Client: The target is an mRNA interferase from Bacillales: MKRGDVYLADLSPVKGSEQGGKRPVVIIQNNTGNKYSPTVIVAAITGKINKAKIPTHVEIDADTYHLDMDSVILLEQIRTIDKKRLLERLTNLSEEKMKEVDNALAISVDLHPLT

The starting antibody Fv, numbered sequentially along each chain, is: VH: QVQLKQSGPGLVQPSQSLSITCTVSGFSLTEGRAHWVRQSPGKGLEWLGVIRAKGRPTYNTPFTSRLSINKDNSKSQVFFKMNSLQSNDTAIYYCARSPIYSYSVFPYWGQGTLVTVSA VL: DILLTQSPVILSVSPGERVSFSCRASQSGIYRLHWYQQRTNGSPRLLIKYDSYLEDGIPSRFSGSGSGTDFTLSINSVESEDIADYYCQQHSGNLLTFGAGTKLELK

This is the structural model for those sequences.
């Protein structure tokens, strides 16, 4: 398991506008945590693509990443989950795509480069 | 209400080609995968290959030289073609579907097509 | 590749008994195990997915357990409609493989 891997995960139960059910997630936790922690930090992925550009959303192409449909990573839908919630490894994202994820994550949690 | 209905021949002569059509309903071939699996007395259940929503089909290694999987999204049909059949290709051939984002599990199967290759 | 070994080949039980089906993987996989039922002249029917998740519409008398290399399907009270062959299945890399199956008979 590495940062940038995409897994099918069981995110139930959830409340309100949270993204729930069995759905893809991308691993955004550092690889030391990925190796040693019983938990992992993930961002939810959805197949519903919104035409409006949202700075915390990162699009991923189905053909490039061997997914069932074009998808969007939701960096505002971040969770810490137990690794037992991970059901199946689906694909992995390129370094270039993970740089887009890094930028969207920084926006989502209001992080700025150190001066 | 996902359904897969298969058609195609039952008796095939040695060295001939097999063609099976799987007609799907309750899901779109533009957003998912269709798999082919066969079942024979000698080898049991064998996965043959998959066609994805986008991208090229993937075949199990022993079949790469003689297997072709294609689809027509507008007709909701998946086409299975295998060349150069021999008697050990006698089996029941199934089309199957995995759910969206769930590549390893098959909740939906066609009724199967028994294919007999005469000795 | 991961080889799946199912044992025993045949299980004979009386109605109402608890029965367990064994599936052993040749090595620890990255992927989880699934279980199928196949009645005579029927297509495979998914029972259990991802080791222990009961598929929608499957009776609660079916359960799955195990991890690593040793996996079990259980029926806590066998009914006559459960006469069938049972298969385990996994996905590793680009290959999906099935076990050879266990036949369930009633005495």
């Amino acid at each position: 398991m590495k940062r940038g891997d995409v897994y099918l995960a069981d995110l139930s139960p959830v409340k309100g506008s949270e993204q729930g059910g069995k759905r893809p997630v991308v691993i955004i936790q550092n690889n030391t945590g990925n190796k040693y922690s019983p938990t992992v930090i993930v961002a939810a992925i959805t197949g519903k693509i919104n035409k409006a550009k949202i700075p915390t959303h990162v699009e991923i192409d189905a053909d490039t990443y061997h997914l069932d449909m074009d998808s969007v990573i939701l960096l505002e839908q971040i969770r810490t989950i137990d690794k037992k919630r991970l059901l199946e490894r689906l694909t992995n994202l390129s370094e270039e795509k993970m740089k887009e994820v890094d930028n969207a994550l920084a926006i989502s949690v209001d992080l700025h480069p150190l001066t | 209400q996902v359904q897969l209905k298969q058609s195609g021949p039952g008796l095939v002569q040695p060295s001939q080609s097999l063609s099976i059509t799987c007609t799907v309903s309750g899901f779109s071939l533009t957003e998912g995968r269709a798999h082919w699996v066969r079942q024979s007395p000698g080898k049991g259940l064998e996965w043959l290959g998959v066609i994805r929503a986008k991208g090229r089909p993937t075949y199990n290694t022993p079949f790469t030289s003689r297997l072709s999987i294609n689809k027509d999204n507008s007709k909701s049909q998946v086409f299975f073609k295998m060349n150069s059949l021999q008697s050990n290709d006698t089996a029941i051939y199934y089309c199957a579907r995995s759910p969206i984002y769930s590549y390893s599990v098959f909740p939906y199967w066609g009724q199967g097509t028994l294919v007999t290759v005469s000795a | 590749d991961i080889l799946l070994t199912q044992s025993p080949v045949i299980l004979s039980v009386s109605p109402g008994e608890r029965v367990s089906f064994s599936c052993r993987a040749s090595q620890s996989g990255i992927y989880r195990l699934h279980w199928y039922q196949q009645r005579t002249n029927g297509s495979p029917r998914l029972l259990i997915k991802y080791d222990s998740y009961l598929e929608d519409g499957i009776p609660s008398r079916f359960s799955g357990s195990g991890s690593g290399t040793d996996f079990t399907l259980s029926i806590n009270s066998v009914e006559s409609e459960d006469i069938a062959d049972y298969y385990c299945q996994q996905h590793s890399g680009n290959l999906l493989t099935f076990g050879a199956g266990t036949k369930l008979e009633l005495k």

Consultant: All structures and binding effects here are predictions, not measurements.

Client: Round one changes heavy-chain glycine 55 to glutamate, proline 99 to alanine and tyrosine 103 to phenylalanine. What happens?

Consultant: Predicted affinity falls. In CDR-H2, position 55 loses its backbone hydrogen bond to target Asp63, which may repel glutamate. In CDR-H3, Phe103 lacks the hydroxyl that bonded to the target's His66 backbone.

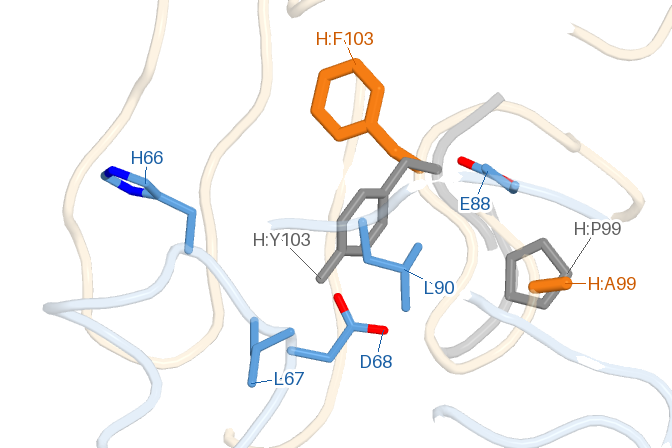
Heavy-chain tyrosine 103 to phenylalanine and proline 99 to alanine near target His66, Asp68 and Glu88, with old side chains gray, new ones orange and target residues blue. Only one of the repeated predictions is pictured each time, with dashes for its possible hydrogen bonds; a bond that most other predictions lack is treated as absent in the text.

Client: What about heavy-chain tyrosine 101 to phenylalanine, with light-chain tyrosine 50 to histidine and tyrosine 53 to phenylalanine?

Consultant: The predicted effect is strongly negative, with no reliable binding arrangement. These tyrosines hydrogen-bond to target Ser71, Glu88 and Asp10, respectively; losing all three hydroxyls may be too much.

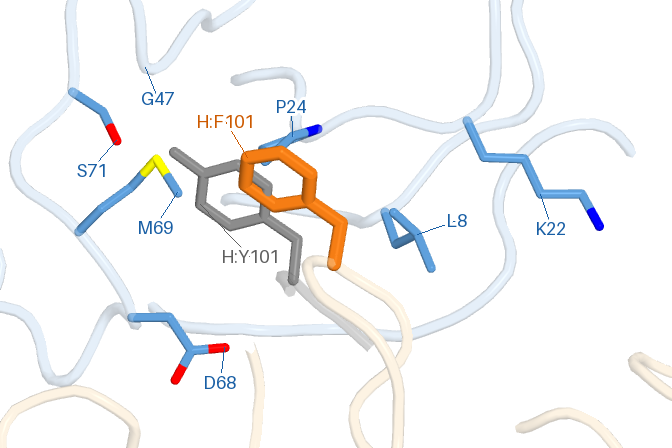
Heavy-chain tyrosine 101 to phenylalanine near target Pro24, Met69 and Ser71.

Client: Heavy-chain serine 102 to glycine, with light-chain tyrosine 53 to arginine and histidine 91 to lysine?

Consultant: It scores about level with the start. In CDR-L2, Arg53 replaces a hydrogen bond to target Asp10 with a salt bridge and still touches Leu87, plausibly a fair exchange. The other two positions remain marginal.

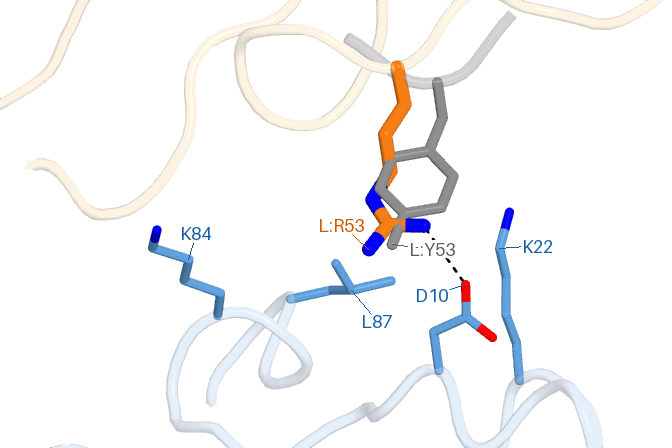
Light-chain tyrosine 53 to arginine near target Asp10 and Leu87.

Client: Heavy-chain tyrosine 103 to serine, with light-chain arginine 32 to methionine and tyrosine 50 to isoleucine?

Consultant: It ranks far worse, and its placement is uncertain. This removes rings lying against target Leu90, Leu8 and Leu87, plus the CDR-L1 arginine's hydrogen bonds to the target backbone at Lys84 and Leu86.

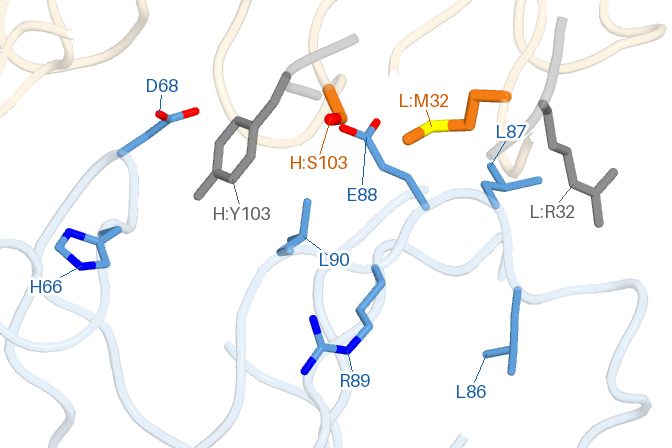
Heavy-chain tyrosine 103 to serine and light-chain arginine 32 to methionine, overlaid on the earlier pose near target Leu87 and Leu90.

Client: Heavy-chain tyrosine 103 to lysine and light-chain tyrosine 50 to asparagine?

Consultant: Predicted affinity falls sharply, without a dependable model. Both replacements can hydrogen-bond, but probably cannot cover the target's leucines as rings do.

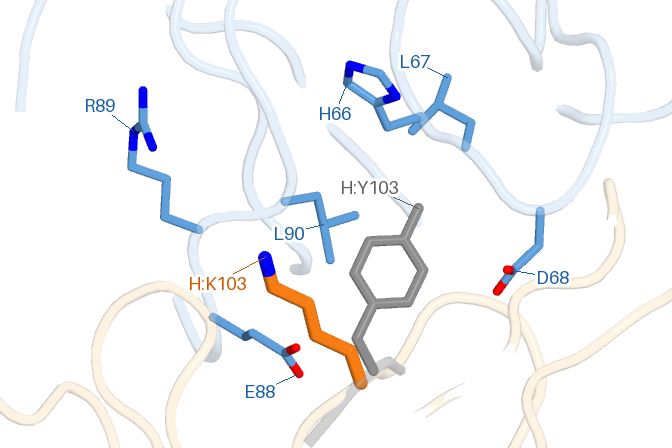
Heavy-chain tyrosine 103 to lysine near target Asp68, Glu88 and Leu90.

Client: Heavy-chain tyrosine 101 to tryptophan and tyrosine 103 to histidine, with light-chain histidine 91 to lysine?

Consultant: This is superior by the score and becomes the current lead. Trp101 gives up the bond to target Ser71 but stays against Pro24 and Met69, nonpolar partners suited to a broad ring. His103 retains target Leu90, and heavy-chain Arg52 and Ser102 gain hydrogen bonds. Lys91 makes no lasting contact, and no single mutation can be credited.

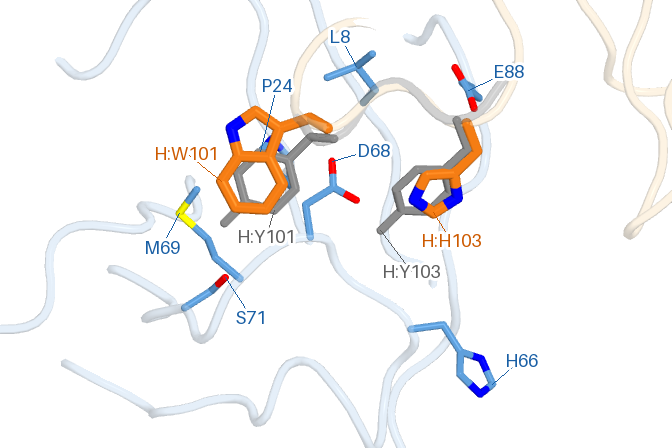
Heavy-chain tyrosine 101 to tryptophan and tyrosine 103 to histidine near target Pro24, Met69 and Glu88.

Client: On that lead, light-chain arginine 32 to lysine, tyrosine 50 to asparagine and tyrosine 53 to histidine?

Consultant: It scores far below the lead. Lys32 keeps the charge but loses arginine's bonds to the target backbone. Asn50 only grazes target Leu87, and His53 disengages. A new salt bridge from light-chain Lys91 to target Glu88 apparently cannot compensate.

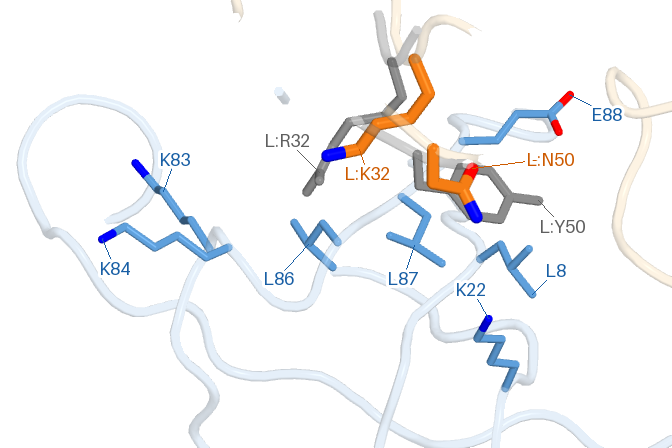
Light-chain arginine 32 to lysine and tyrosine 50 to asparagine near target Lys84, Leu87 and Glu88.

Client: Heavy-chain glycine 32 to leucine, with light-chain arginine 32 to histidine and tyrosine 50 to valine?

Consultant: The predicted effect is heavily negative, and no convincing complex emerges. Two side chains that gripped target Leu87 shorten, while leucine might crowd CDR-H1 beside target Asp68.

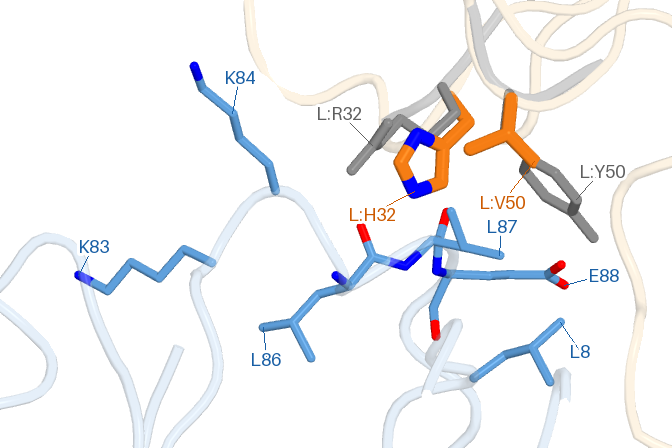
Light-chain arginine 32 to histidine and tyrosine 50 to valine, overlaid on the earlier pose near target Leu87 and Glu88.

Client: Heavy-chain lysine 54 to histidine and tryptophan 101 to glycine?

Consultant: Far inferior by the score, with the binding geometry unresolved. Glycine leaves nothing to cover target Pro24 and Met69, and position 54 loses a positive charge beside target Asp63.

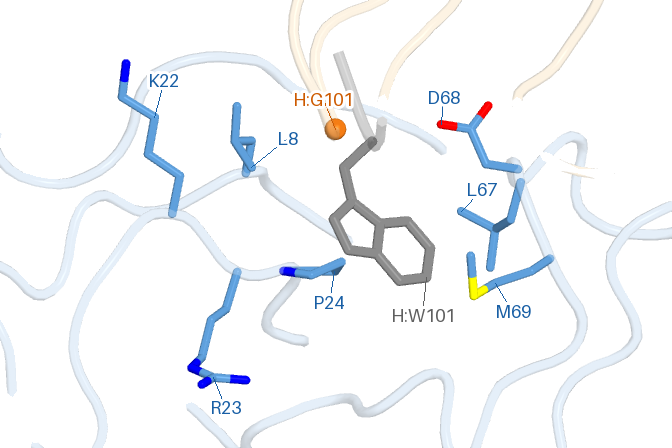
Heavy-chain tryptophan 101 to glycine near target Pro24 and Met69.

Client: Heavy-chain isoleucine 100 to arginine and tryptophan 101 to leucine?

Consultant: It ranks worse. Both positions lose their hold on target Met69. Leu101 reaches target Leu8 and Pro24 but drops the backbone bond to Asp68, suggesting that hydrophobicity alone is insufficient.

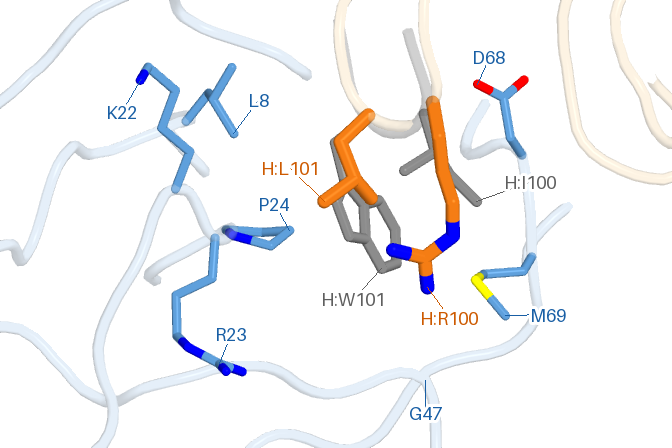
Heavy-chain isoleucine 100 to arginine and tryptophan 101 to leucine near target Pro24, Asp68 and Met69.

Client: Heavy-chain serine 102 to tyrosine and light-chain tyrosine 50 to phenylalanine?

Consultant: Predicted affinity is essentially unchanged, so the lead stays. Both lose hydrogen bonds to target Glu88, but Tyr102 meets target Leu8 and Lys22, and Phe50 covers Leu8 and Leu87. At 50, the ring seems more important than the hydroxyl.

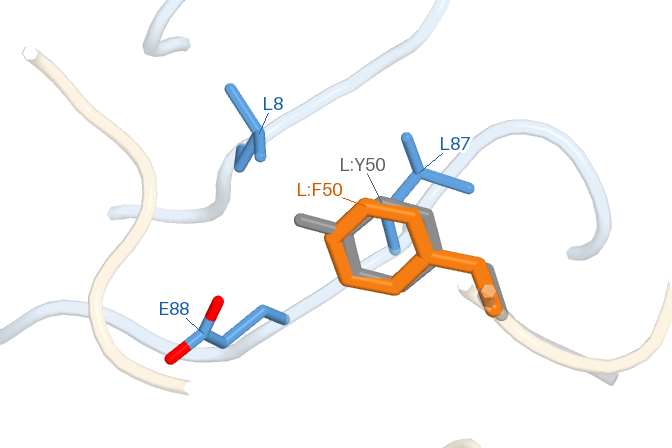
Light-chain tyrosine 50 to phenylalanine near target Leu8, Leu87 and Glu88.

Client: Heavy-chain glutamate 31 to threonine and serine 102 to methionine, with light-chain tyrosine 31 to glutamate?

Consultant: Predicted affinity rises, and all three carry forward. Met102 trades a hydrogen bond to target Glu88 for packing against Lys22. Light-chain Glu31 bonds to the target's Arg89 backbone, despite sitting near negative Glu88. Thr31 loosens contact with target Met69 but removes a charge near Asp68, which may help.

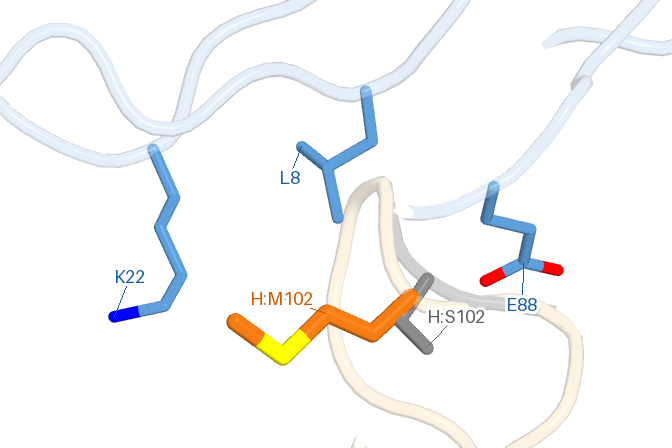
Heavy-chain serine 102 to methionine near target Leu8, Lys22 and Glu88.

Client: Light-chain tyrosine 50 to histidine and tyrosine 53 to asparagine?

Consultant: This ranks much worse than the current lead. Hydrogen bonds to target Glu88 and Asp10 vanish, and His50 touches only Leu87. Smaller polar groups apparently cannot span this patch.

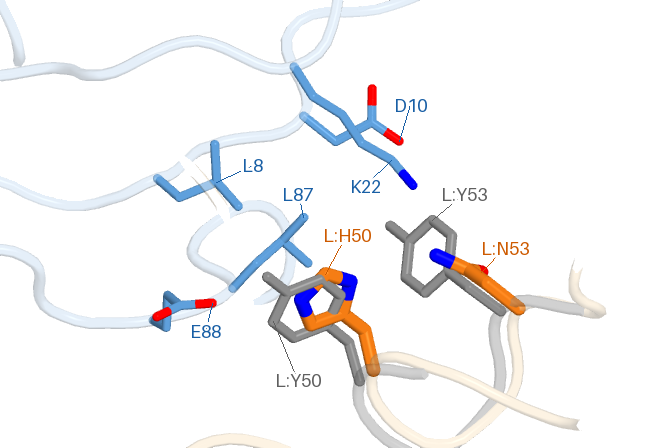
Light-chain tyrosine 50 to histidine and tyrosine 53 to asparagine near target Asp10, Leu87 and Glu88.

Client: Heavy-chain arginine 33 to lysine and tryptophan 101 to phenylalanine, with light-chain glutamate 31 to lysine?

Consultant: The predicted effect is negative. Phe101 preserves most contacts, missing target Leu67. Lys33 loses the bond to the target's His66 backbone, and Lys31 that to Arg89. Light-chain Lys91 also leaves target Glu88, perhaps repelled by the added lysine.

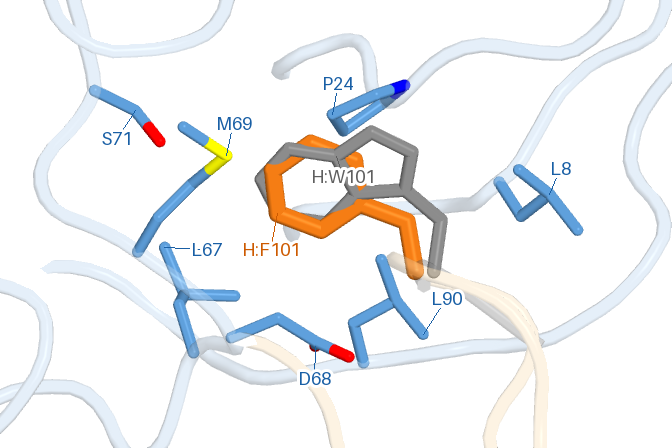
Heavy-chain tryptophan 101 to phenylalanine near target Pro24, Leu67 and Met69.

Client: Heavy-chain arginine 52 to tyrosine and proline 107 to alanine?

Consultant: It scores above the current lead and replaces it. Tyr52 rests against target His66, as arginine did, and Ala107 stays clear of the target. The gain may be indirect: in CDR-H2, Lys54 now reaches target Ala62 and Arg56 forms a salt bridge with Asp63.

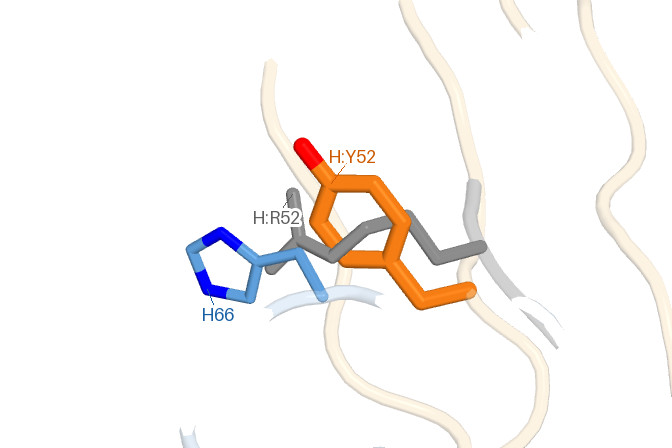
Heavy-chain arginine 52 to tyrosine beside target His66.

Client: Heavy-chain tyrosine 52 to isoleucine and light-chain arginine 32 to glutamine?

Consultant: The predicted effect is neutral, so neither is kept. Ile52 still meets target His66. Gln32 exchanges arginine's backbone bonds and Leu87 contact for packing against target Glu88; the contacts do not explain why this costs so little.

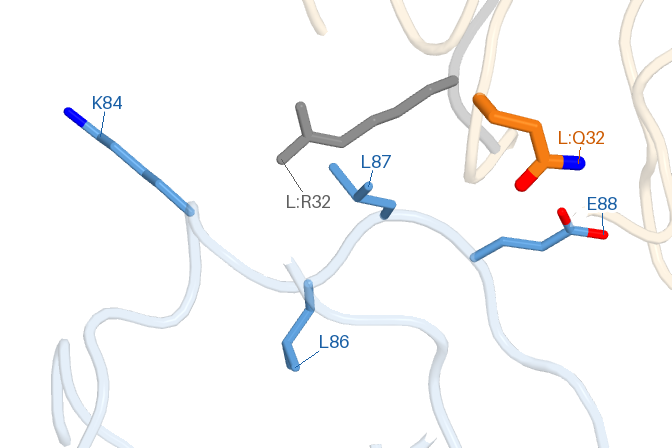
Light-chain arginine 32 to glutamine near target Lys84, Leu86 and Glu88.

Client: Which design is best overall?

Consultant: The round-fifteen lead, which ranks far better than the start and has a confidently modelled interface: VH: QVQLKQSGPGLVQPSQSLSITCTVSGFSLTTGRAHWVRQSPGKGLEWLGVIYAKGRPTYNTPFTSRLSINKDNSKSQVFFKMNSLQSNDTAIYYCARSPIWMHSVFAYWGQGTLVTVSA VL: DILLTQSPVILSVSPGERVSFSCRASQSGIERLHWYQQRTNGSPRLLIKYDSYLEDGIPSRFSGSGSGTDFTLSINSVESEDIADYYCQQKSGNLLTFGAGTKLELK

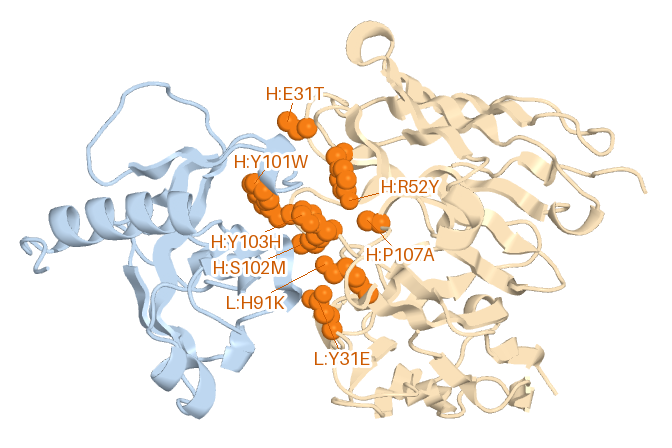
The final complex, with target pale blue, binder pale orange and side chains differing from the start as orange spheres.

Client: What does this target want from a binder?

Consultant: The predictions favor a large aromatic at heavy-chain 101, beside Ile100, covering target Pro24 and Met69, and a hydrogen-bonding ring at heavy-chain 103 against target Leu90. Light-chain 50 suits tyrosine or phenylalanine over target Leu8 and Leu87, while light-chain 53 suits tyrosine or arginine reaching target Asp10.

They also favor positive partners for the target's acids: heavy-chain Arg33 for Asp68, Lys54 and Arg56 for Asp70 and Asp63, and light-chain Lys91 for Glu88. Heavy-chain 52 and 102 look more tolerant, and light-chain Arg32 may be replaceable by glutamine.

They disfavor stripping out the central rings, putting small polar residues at light-chain 50 and 53, and swapping hydrogen-bonding arginines for lysine. Because every round combines mutations, these single-position preferences remain inferences.